# A minibinder for a Bacillaceae iron-sulfur cluster biosynthesis family protein

The target was an iron-sulfur cluster biosynthesis family protein from Bacillaceae, or possibly one domain of it.

Target sequence: MELKVTSEAKTKLQSLNPENKRYLRLFYDTEGCGCGVNGVPTLRWTEKRTDWDQEVESDEFEVIVHKQQAVFFNKQLRLAVSNGSLRLSSPNEILNPVIPGSEVMKGDSI

Starting binder: SQQDRDFDQWLRTLRRRYRRLVREEGMSPAEVRRQKRFYRRRYGPYGESYGEKLERMFEEVLQ

Predicted structure:
Amino acid sequence: MELKVTSEAKTKLQSLNPENKRYLRLFYDTEGCGCGVNGVPTLRWTEKRTDWDQEVESDEFEVIVHKQQAVFFNKQLRLAVSNGSLRLSSPNEILNPVIPGSEVMKGDSI
Amino acid sequence: SQQDRDFDQWLRTLRRRYRRLVREEGMSPAEVRRQKRFYRRRYGPYGESYGEKLERMFEEVLQ
């Protein structure tokens, strides 16, 4: 699994990390869904990782994803900026057209 | 805008997924309404049109 990050997305993500947290987490948000298979792919700055996390290859950041959530992400991922918001995609589809900065800054909380 | 076009493309993919879940995997109307609220909550703040488009899409799935 690999995450490519555009120059604009790198700058945006750095601005969302004032506490200088170590890891960028690919996060599959299922809160309030009622089922474990439908959710929203998003991002979280996180301080710590566990043995339940796996690495995602990226030139720009230390990227992780929970092993149980990895199935919800494609092998090739791209982060870009569109109209000031983060956009997550793969070559074949848009995973999330609008990721708010507030979502990225939630950290390890829900 | 490009963001609006991306949202519309994503929404078409989402509609196709939920129609399949209802027709082929038996997702109930109650669960579809829960999914509507789940997405409305997350995308409503980006303007009325995104939230309205999601609500309309889920209402179409319920038909």

All structures and binding effects described here were predicted by computation, and none was measured.

## Helix 1 and the tyrosines of helix 2

The first step changed the binder's Asp6 to Asn and Glu31 to Gln. Asp6, in helix 1, formed a salt bridge with target Arg87 and lay against Ile94; Glu31, in helix 2, only grazed target Cys33 and Cys35. In this variant the predicted hold on the target was far weaker, with no reliable pose. Losing the salt bridge was a plausible cause, though both substitutions removed a charge. The starting design remained the template, the best design so far.

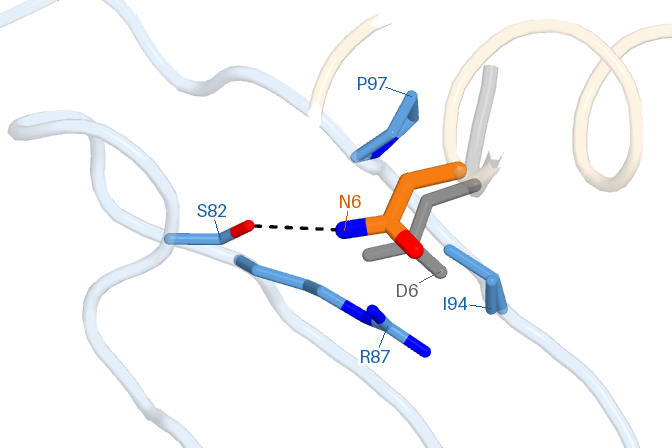
Asp6 to Asn near target Arg87 and Ile94, with the old side chain gray, the new one orange and target residues blue. Dashes in these pictures mark polar contacts in a single prediction; a bond that most other predictions lack is treated as absent in the text.

The next step paired Asp6 to Asn with Tyr43 to Phe. Tyr43, in helix 2, rested on target Val40 and hydrogen-bonded to Asn96. The complex was predicted to form far less readily, and the binder could not be placed with confidence. Each substitution kept the shape but altered a polar group, so either might have been responsible.

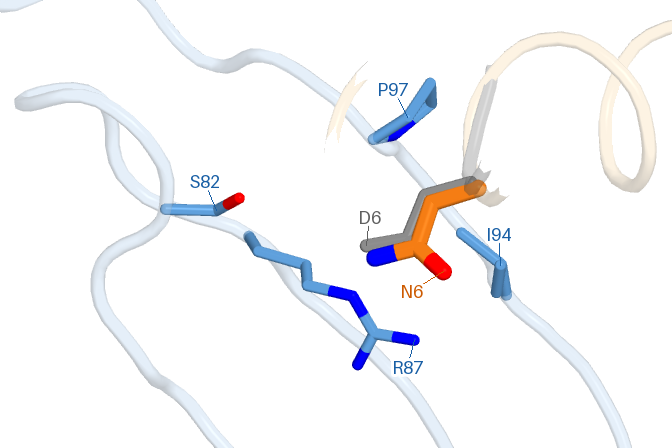
Asp6 to Asn, laid onto the template's pose, near target Arg87 and Ile94.

Thr13 to His came with Tyr46 to Asn. Thr13, in helix 1, brushed target Glu93, while Tyr46, in helix 2, covered Val98 and Pro100. For predicted binding, the pair was very harmful. Neither new residue held a steady contact, although binder Phe7, Tyr18 and Phe38 gained some. Asparagine was probably too short and polar for Tyr46's hydrophobic patch, but His13 may have contributed.

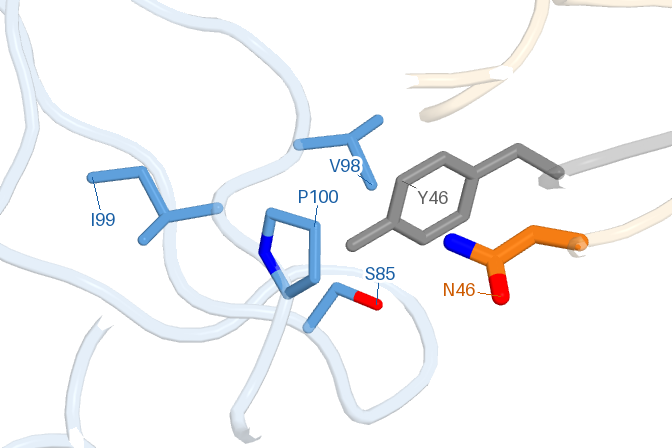
Tyr46 to Asn near target Val98 and Pro100.

Tyr43 to Thr then altered only the residue facing target Val40 and Asn96. This was expected to make binding much weaker, and no dependable pose emerged. Threonine has a hydroxyl too, but presumably could neither carry it as far as Asn96 nor replace the ring's surface.

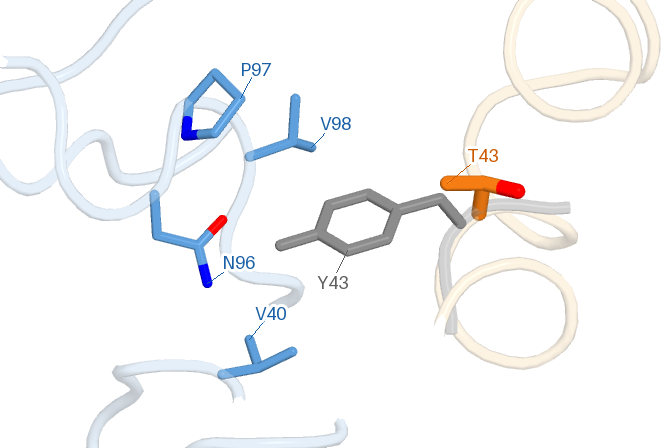
Tyr43 to Thr, laid onto the template's pose, near target Val40 and Asn96.

Asp6 to Arg reversed the charge opposite target Arg87. The modelled grip on the target was far weaker, again without a trustworthy pose. Repulsion between the arginines was a likely reason, and this lone substitution supported a preference for an acid here.

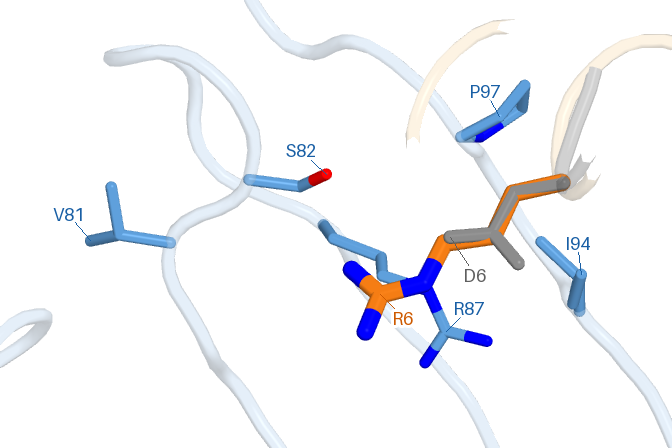
Asp6 to Arg, laid onto the template's pose, near target Arg87 and Ile94.

Arg41 to Tyr and Tyr46 to Phe came together in helix 2. Arg41 formed a salt bridge with target Glu31, and Tyr46 lay over Val98 and Pro100. The complex was predicted to form less readily. Phe46 kept those contacts, whereas Tyr41 found no steady partner. That pointed to the lost salt bridge, without excluding a role for Tyr46's hydroxyl.

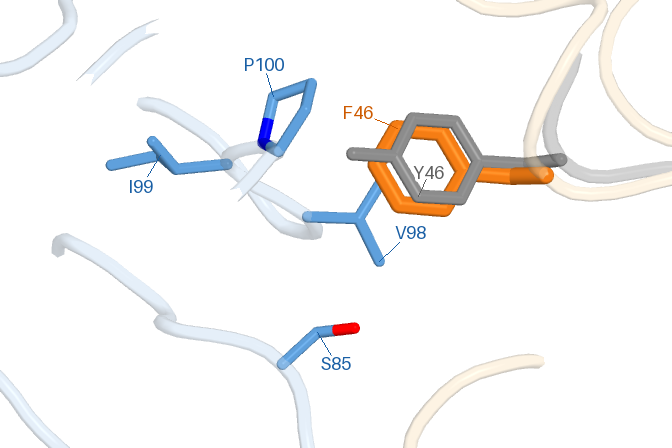
Tyr46 to Phe beside target Val98 and Pro100.

Gln2 to Ala shortened a residue at the start of helix 1 that only skimmed target Ser82. The substitution was harmful to computed binding. Ala2 made the same glancing contact and binder Phe38 gained one with target Asp29, so the contacts did not explain the loss.

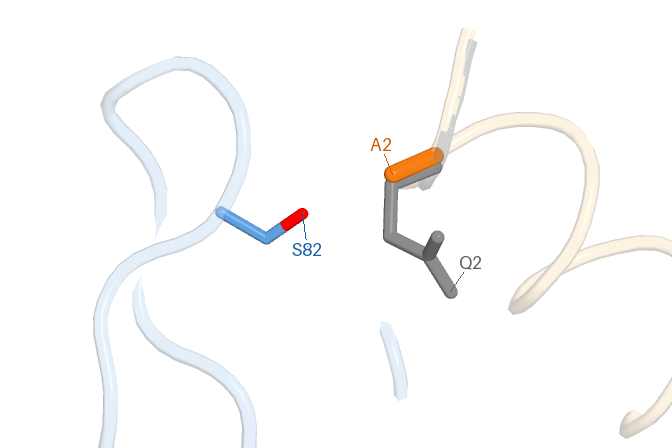
Gln2 to Ala beside target Ser82.

Gln3 to Ala trimmed its neighbour, which hydrogen-bonded to target Asn83 and the Ser82 backbone and leaned on Asn83 and Val98. Binding was expected to be much weaker. Ala3 stayed against Ser82 and Asn83, bonding to Ser82 through its own backbone, but lost the Asn83 hydrogen bond and the Val98 contact. Glutamine's reach and amide apparently mattered.

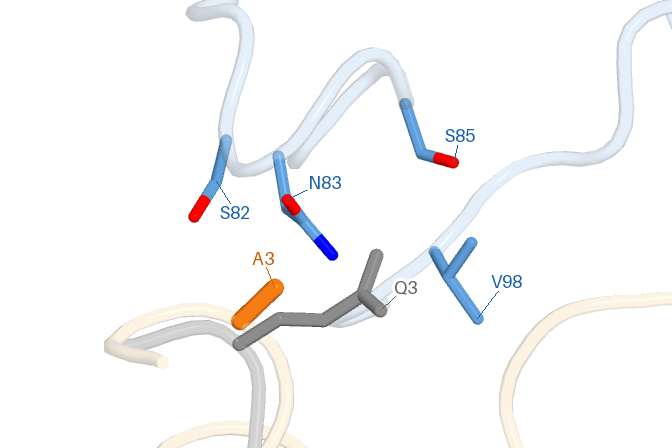
Gln3 to Ala near target Ser82, Asn83 and Val98.

Tyr46 to Lys put a flexible, charged chain in place of the ring over target Val98 and Pro100. This variant's predicted hold was weaker, leaving the starting design as the template. Lys46 only grazed Val98, which suggested that the patch preferred a broad, uncharged surface.

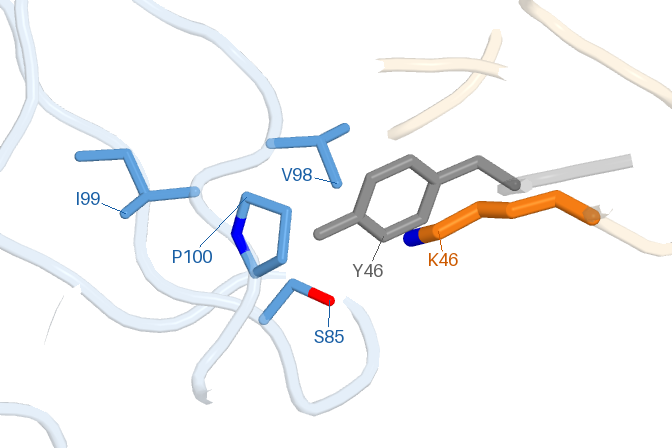
Tyr46 to Lys near target Val98 and Pro100.

## The target's cysteine-bearing loop

Phe38 to His changed a helix 2 residue that lay against target Thr30, Glu31, Cys33, Gly39 and Val40. The complex was predicted to form more readily, and this variant became the template. His38 hydrogen-bonded to the backbone of target Glu31 and touched Gly32. Binder Gln35 also engaged Gly32 and Cys33, and Leu21 reached target Asn38. A ring able to hydrogen-bond probably suited the exposed backbone of this glycine-rich loop better than a purely hydrophobic one.

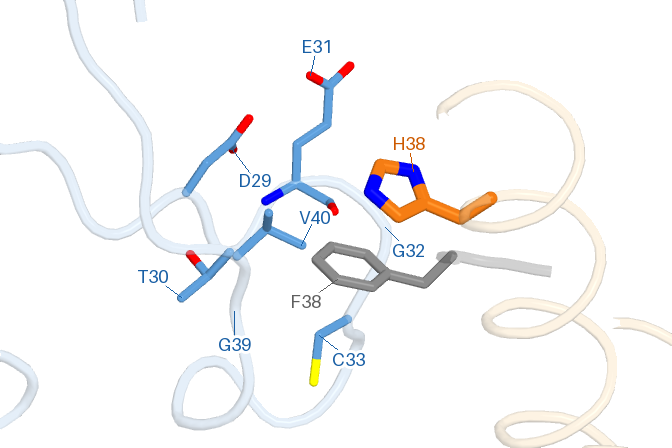
Phe38 to His beside target Glu31, Gly32 and Cys33.

Leu21 to Lys was combined with Gly47 to Arg. Leu21, in helix 1, touched target Asn38; Gly47, in the loop after helix 2, had no steady contact. The pair was beneficial for predicted binding, and both were carried forward.

Lys21 added a hydrogen bond to target Asn38, while binder Arg17 and Tyr18 lost theirs, and Arg47 just brushed target Asn83. Binder Gln3 regained its hydrogen bonds, and Tyr46 formed one with target Ser85. The benefit may have come from a small resettling of the whole binder and could not be assigned to either substitution.

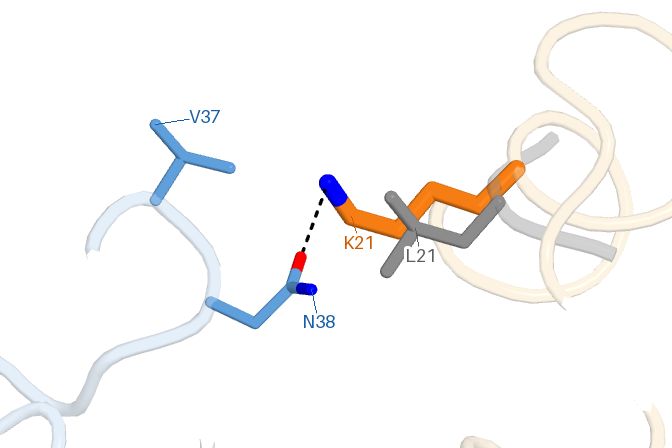
Leu21 to Lys beside target Val37 and Asn38.

## The surface around target Val40 and Val98

Tyr43 to Arg replaced a ring that, in this template, hydrogen-bonded to target Asn96 and rested on Val98. The substitution was expected to weaken binding greatly, and it gave no reliable pose. Arginine has length and hydrogen-bond donors, so the site seemed to need tyrosine's particular pairing of a rigid ring with a neutral polar tip.

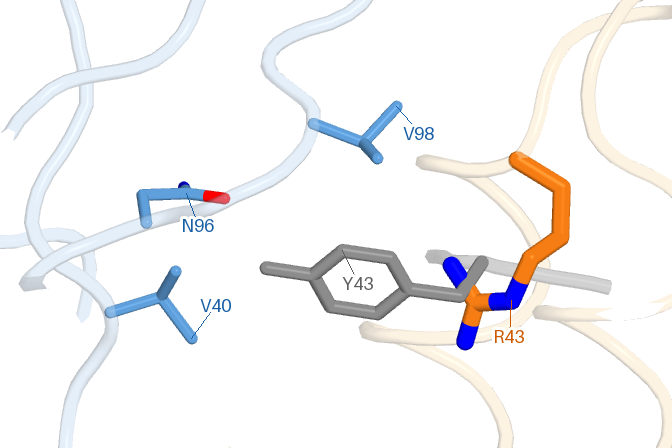
Tyr43 to Arg, laid onto the template's pose, near target Asn96 and Val98.

Tyr39 to Thr shrank a helix 2 residue lying on target Val40. The modelled hold on the target was far weaker. Thr39 made no lasting contact, and a new one between binder Tyr18 and target Asn38 evidently did not compensate. Covering Val40 probably required the larger ring.

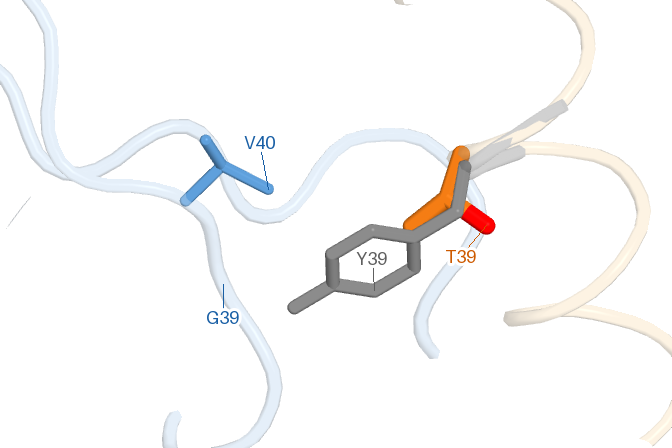
Tyr39 to Thr near target Gly39 and Val40.

Phe7 to Tyr and Tyr50 to Leu were tried together. Phe7, in helix 1, sat against target Pro97, and Tyr50, in helix 3, against Val98. The complex was predicted to form much less readily. Tyr7 touched both target residues, but Leu50 only skimmed them, and binder Gln3 lost its contacts with Ser82 and Val98. Either the added hydroxyl or the missing ring could have disturbed this shared corner, despite new contacts elsewhere.

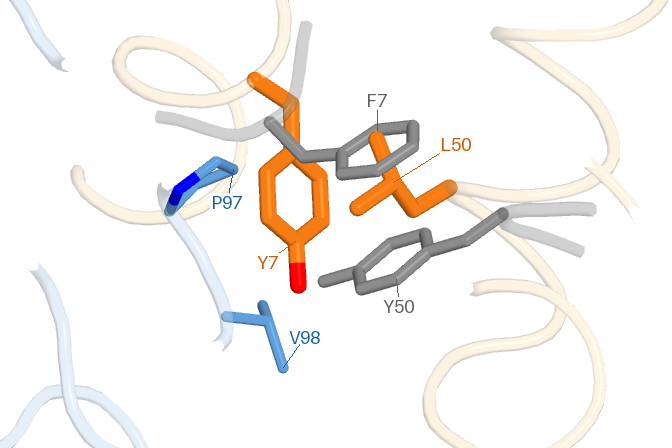
Phe7 to Tyr and Tyr50 to Leu beside target Pro97 and Val98.

Asp6 to Leu came with Tyr18 to Ala, both in helix 1. Asp6 still paired with target Arg87 and touched Ile94, while Tyr18 grazed Asn38. For computed binding, the combination was very harmful. Leu6 lay against Arg87 and Ile94 without a salt bridge, Ala18 had no steady contact, and binder Gln3, Tyr46 and Tyr50 each lost interactions. This again suggested a need for the acid, although Ala18 could have shared the blame.

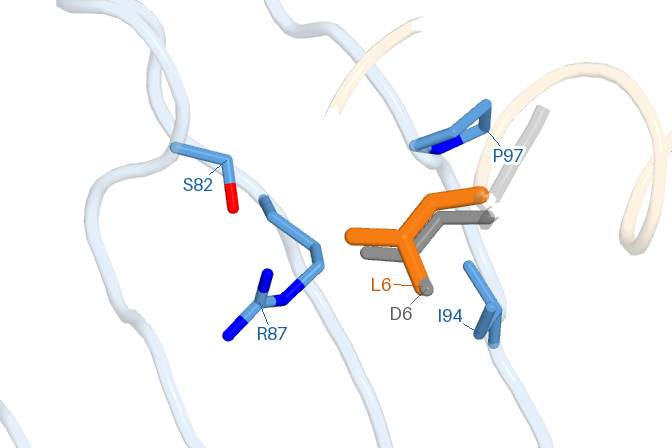
Asp6 to Leu beside target Arg87 and Ile94.

Tyr39 to Arg offered target Val40 a long chain in place of the ring. Binding was expected to be much weaker. Yet Arg39 still touched Val40 and hydrogen-bonded to the target's Gly39 backbone, while binder Lys21 lost its packing against target Asn38. The contacts explained little of so large a loss, though with the threonine result it suggested a preference for an aromatic ring.

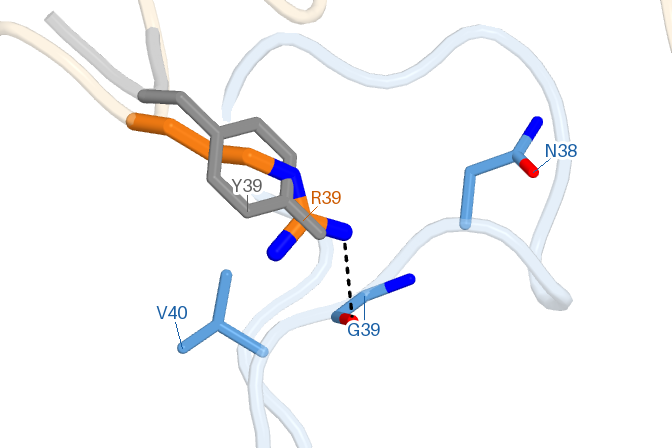
Tyr39 to Arg beside target Asn38, Gly39 and Val40.

Tyr46 to Arg replaced a residue that now hydrogen-bonded to target Ser85 and lay against Ser85 and Val98. This variant's predicted hold was far weaker. Arg46 kept the hydrogen bond and the Val98 contact and also bonded to the Asn83 backbone, but binder Tyr50 lost touch with Val98. As with lysine, a flexible cation seemed a poor substitute for the ring, even with extra hydrogen bonding.

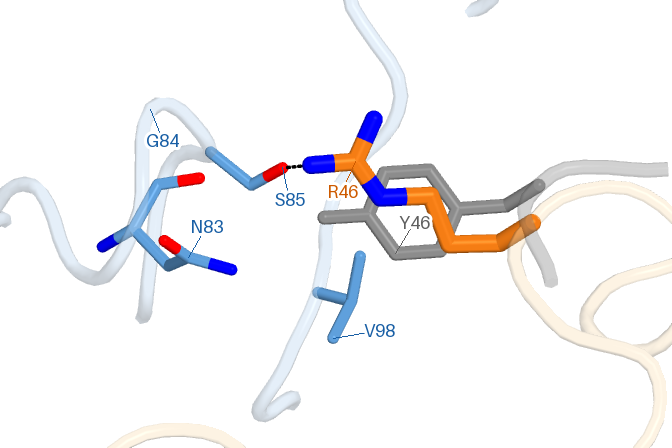
Tyr46 to Arg near target Asn83, Ser85 and Val98.

Arg42 to Tyr changed a helix 2 residue that, in this template, formed salt bridges with target Asp29 and Glu103 and touched Val40. The complex was predicted to form more readily, and the substitution was kept. Tyr42 lay against target Val40, Thr42, Pro100 and Glu103 and hydrogen-bonded to target Thr42 and Asn96. Binder His38 now also engaged Asp29, including its backbone. Filling this partly hydrophobic site with a hydroxyl-tipped ring apparently outweighed the lost salt bridges.

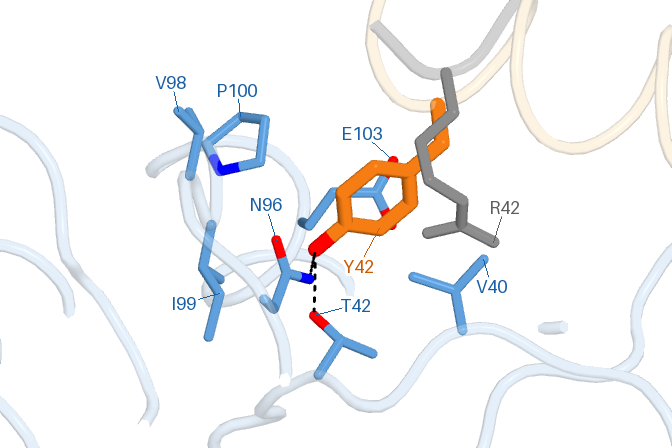
Arg42 to Tyr among target Val40, Thr42, Asn96, Pro100 and Glu103.

## The interface as a whole

That last variant was the best overall, carrying Leu21 to Lys, Phe38 to His, Arg42 to Tyr and Gly47 to Arg. It was predicted to bind far better than the starting design, with a confidently modelled interface.

Final binder: SQQDRDFDQWLRTLRRRYRRKVREEGMSPAEVRRQKRHYRRYYGPYRESYGEKLERMFEEVLQ

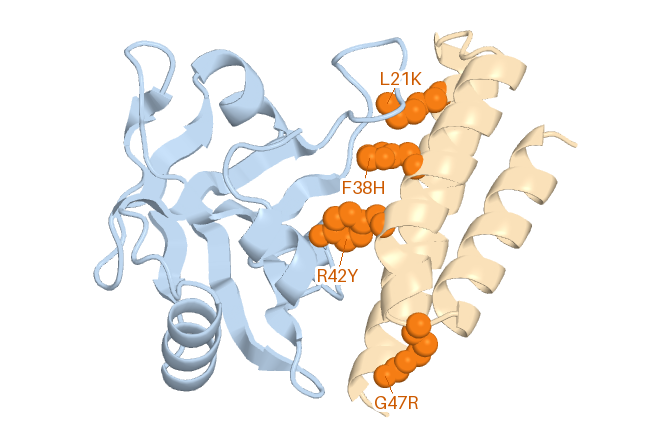
The final complex, with the target pale blue, the binder pale orange and the side chains that differ from the start as orange spheres.

The predictions favored tyrosines at binder positions 39, 42, 43 and 46. Their rings covered the target's Val40, Val98 and Pro100, and they hydrogen-bonded to the target's Gly39 backbone, Thr42, Asn96 and Ser85. Beside them, histidine was preferred to phenylalanine at binder position 38, where it met the backbone of target Asp29 and Glu31.

On helix 1, the models favored glutamine at position 3 for target Ser82 and Asn83, and aspartate at position 6 for Arg87. Binder Phe7 and Trp10 supplied aromatic contact with target Pro97, and Trp10 with Ile94, although Trp10 was never varied. Lys21 and Arg47 were supported only as a pair.

The predictions argued against small or positively charged replacements for binder Tyr39, Tyr43 and Tyr46, against shortening Gln2 or Gln3 to alanine, and against giving up the acid opposite target Arg87. Across the central surface they favored rings that both pack and hydrogen-bond, and an extra hydrogen bond from a flexible side chain did not make up for losing such a ring.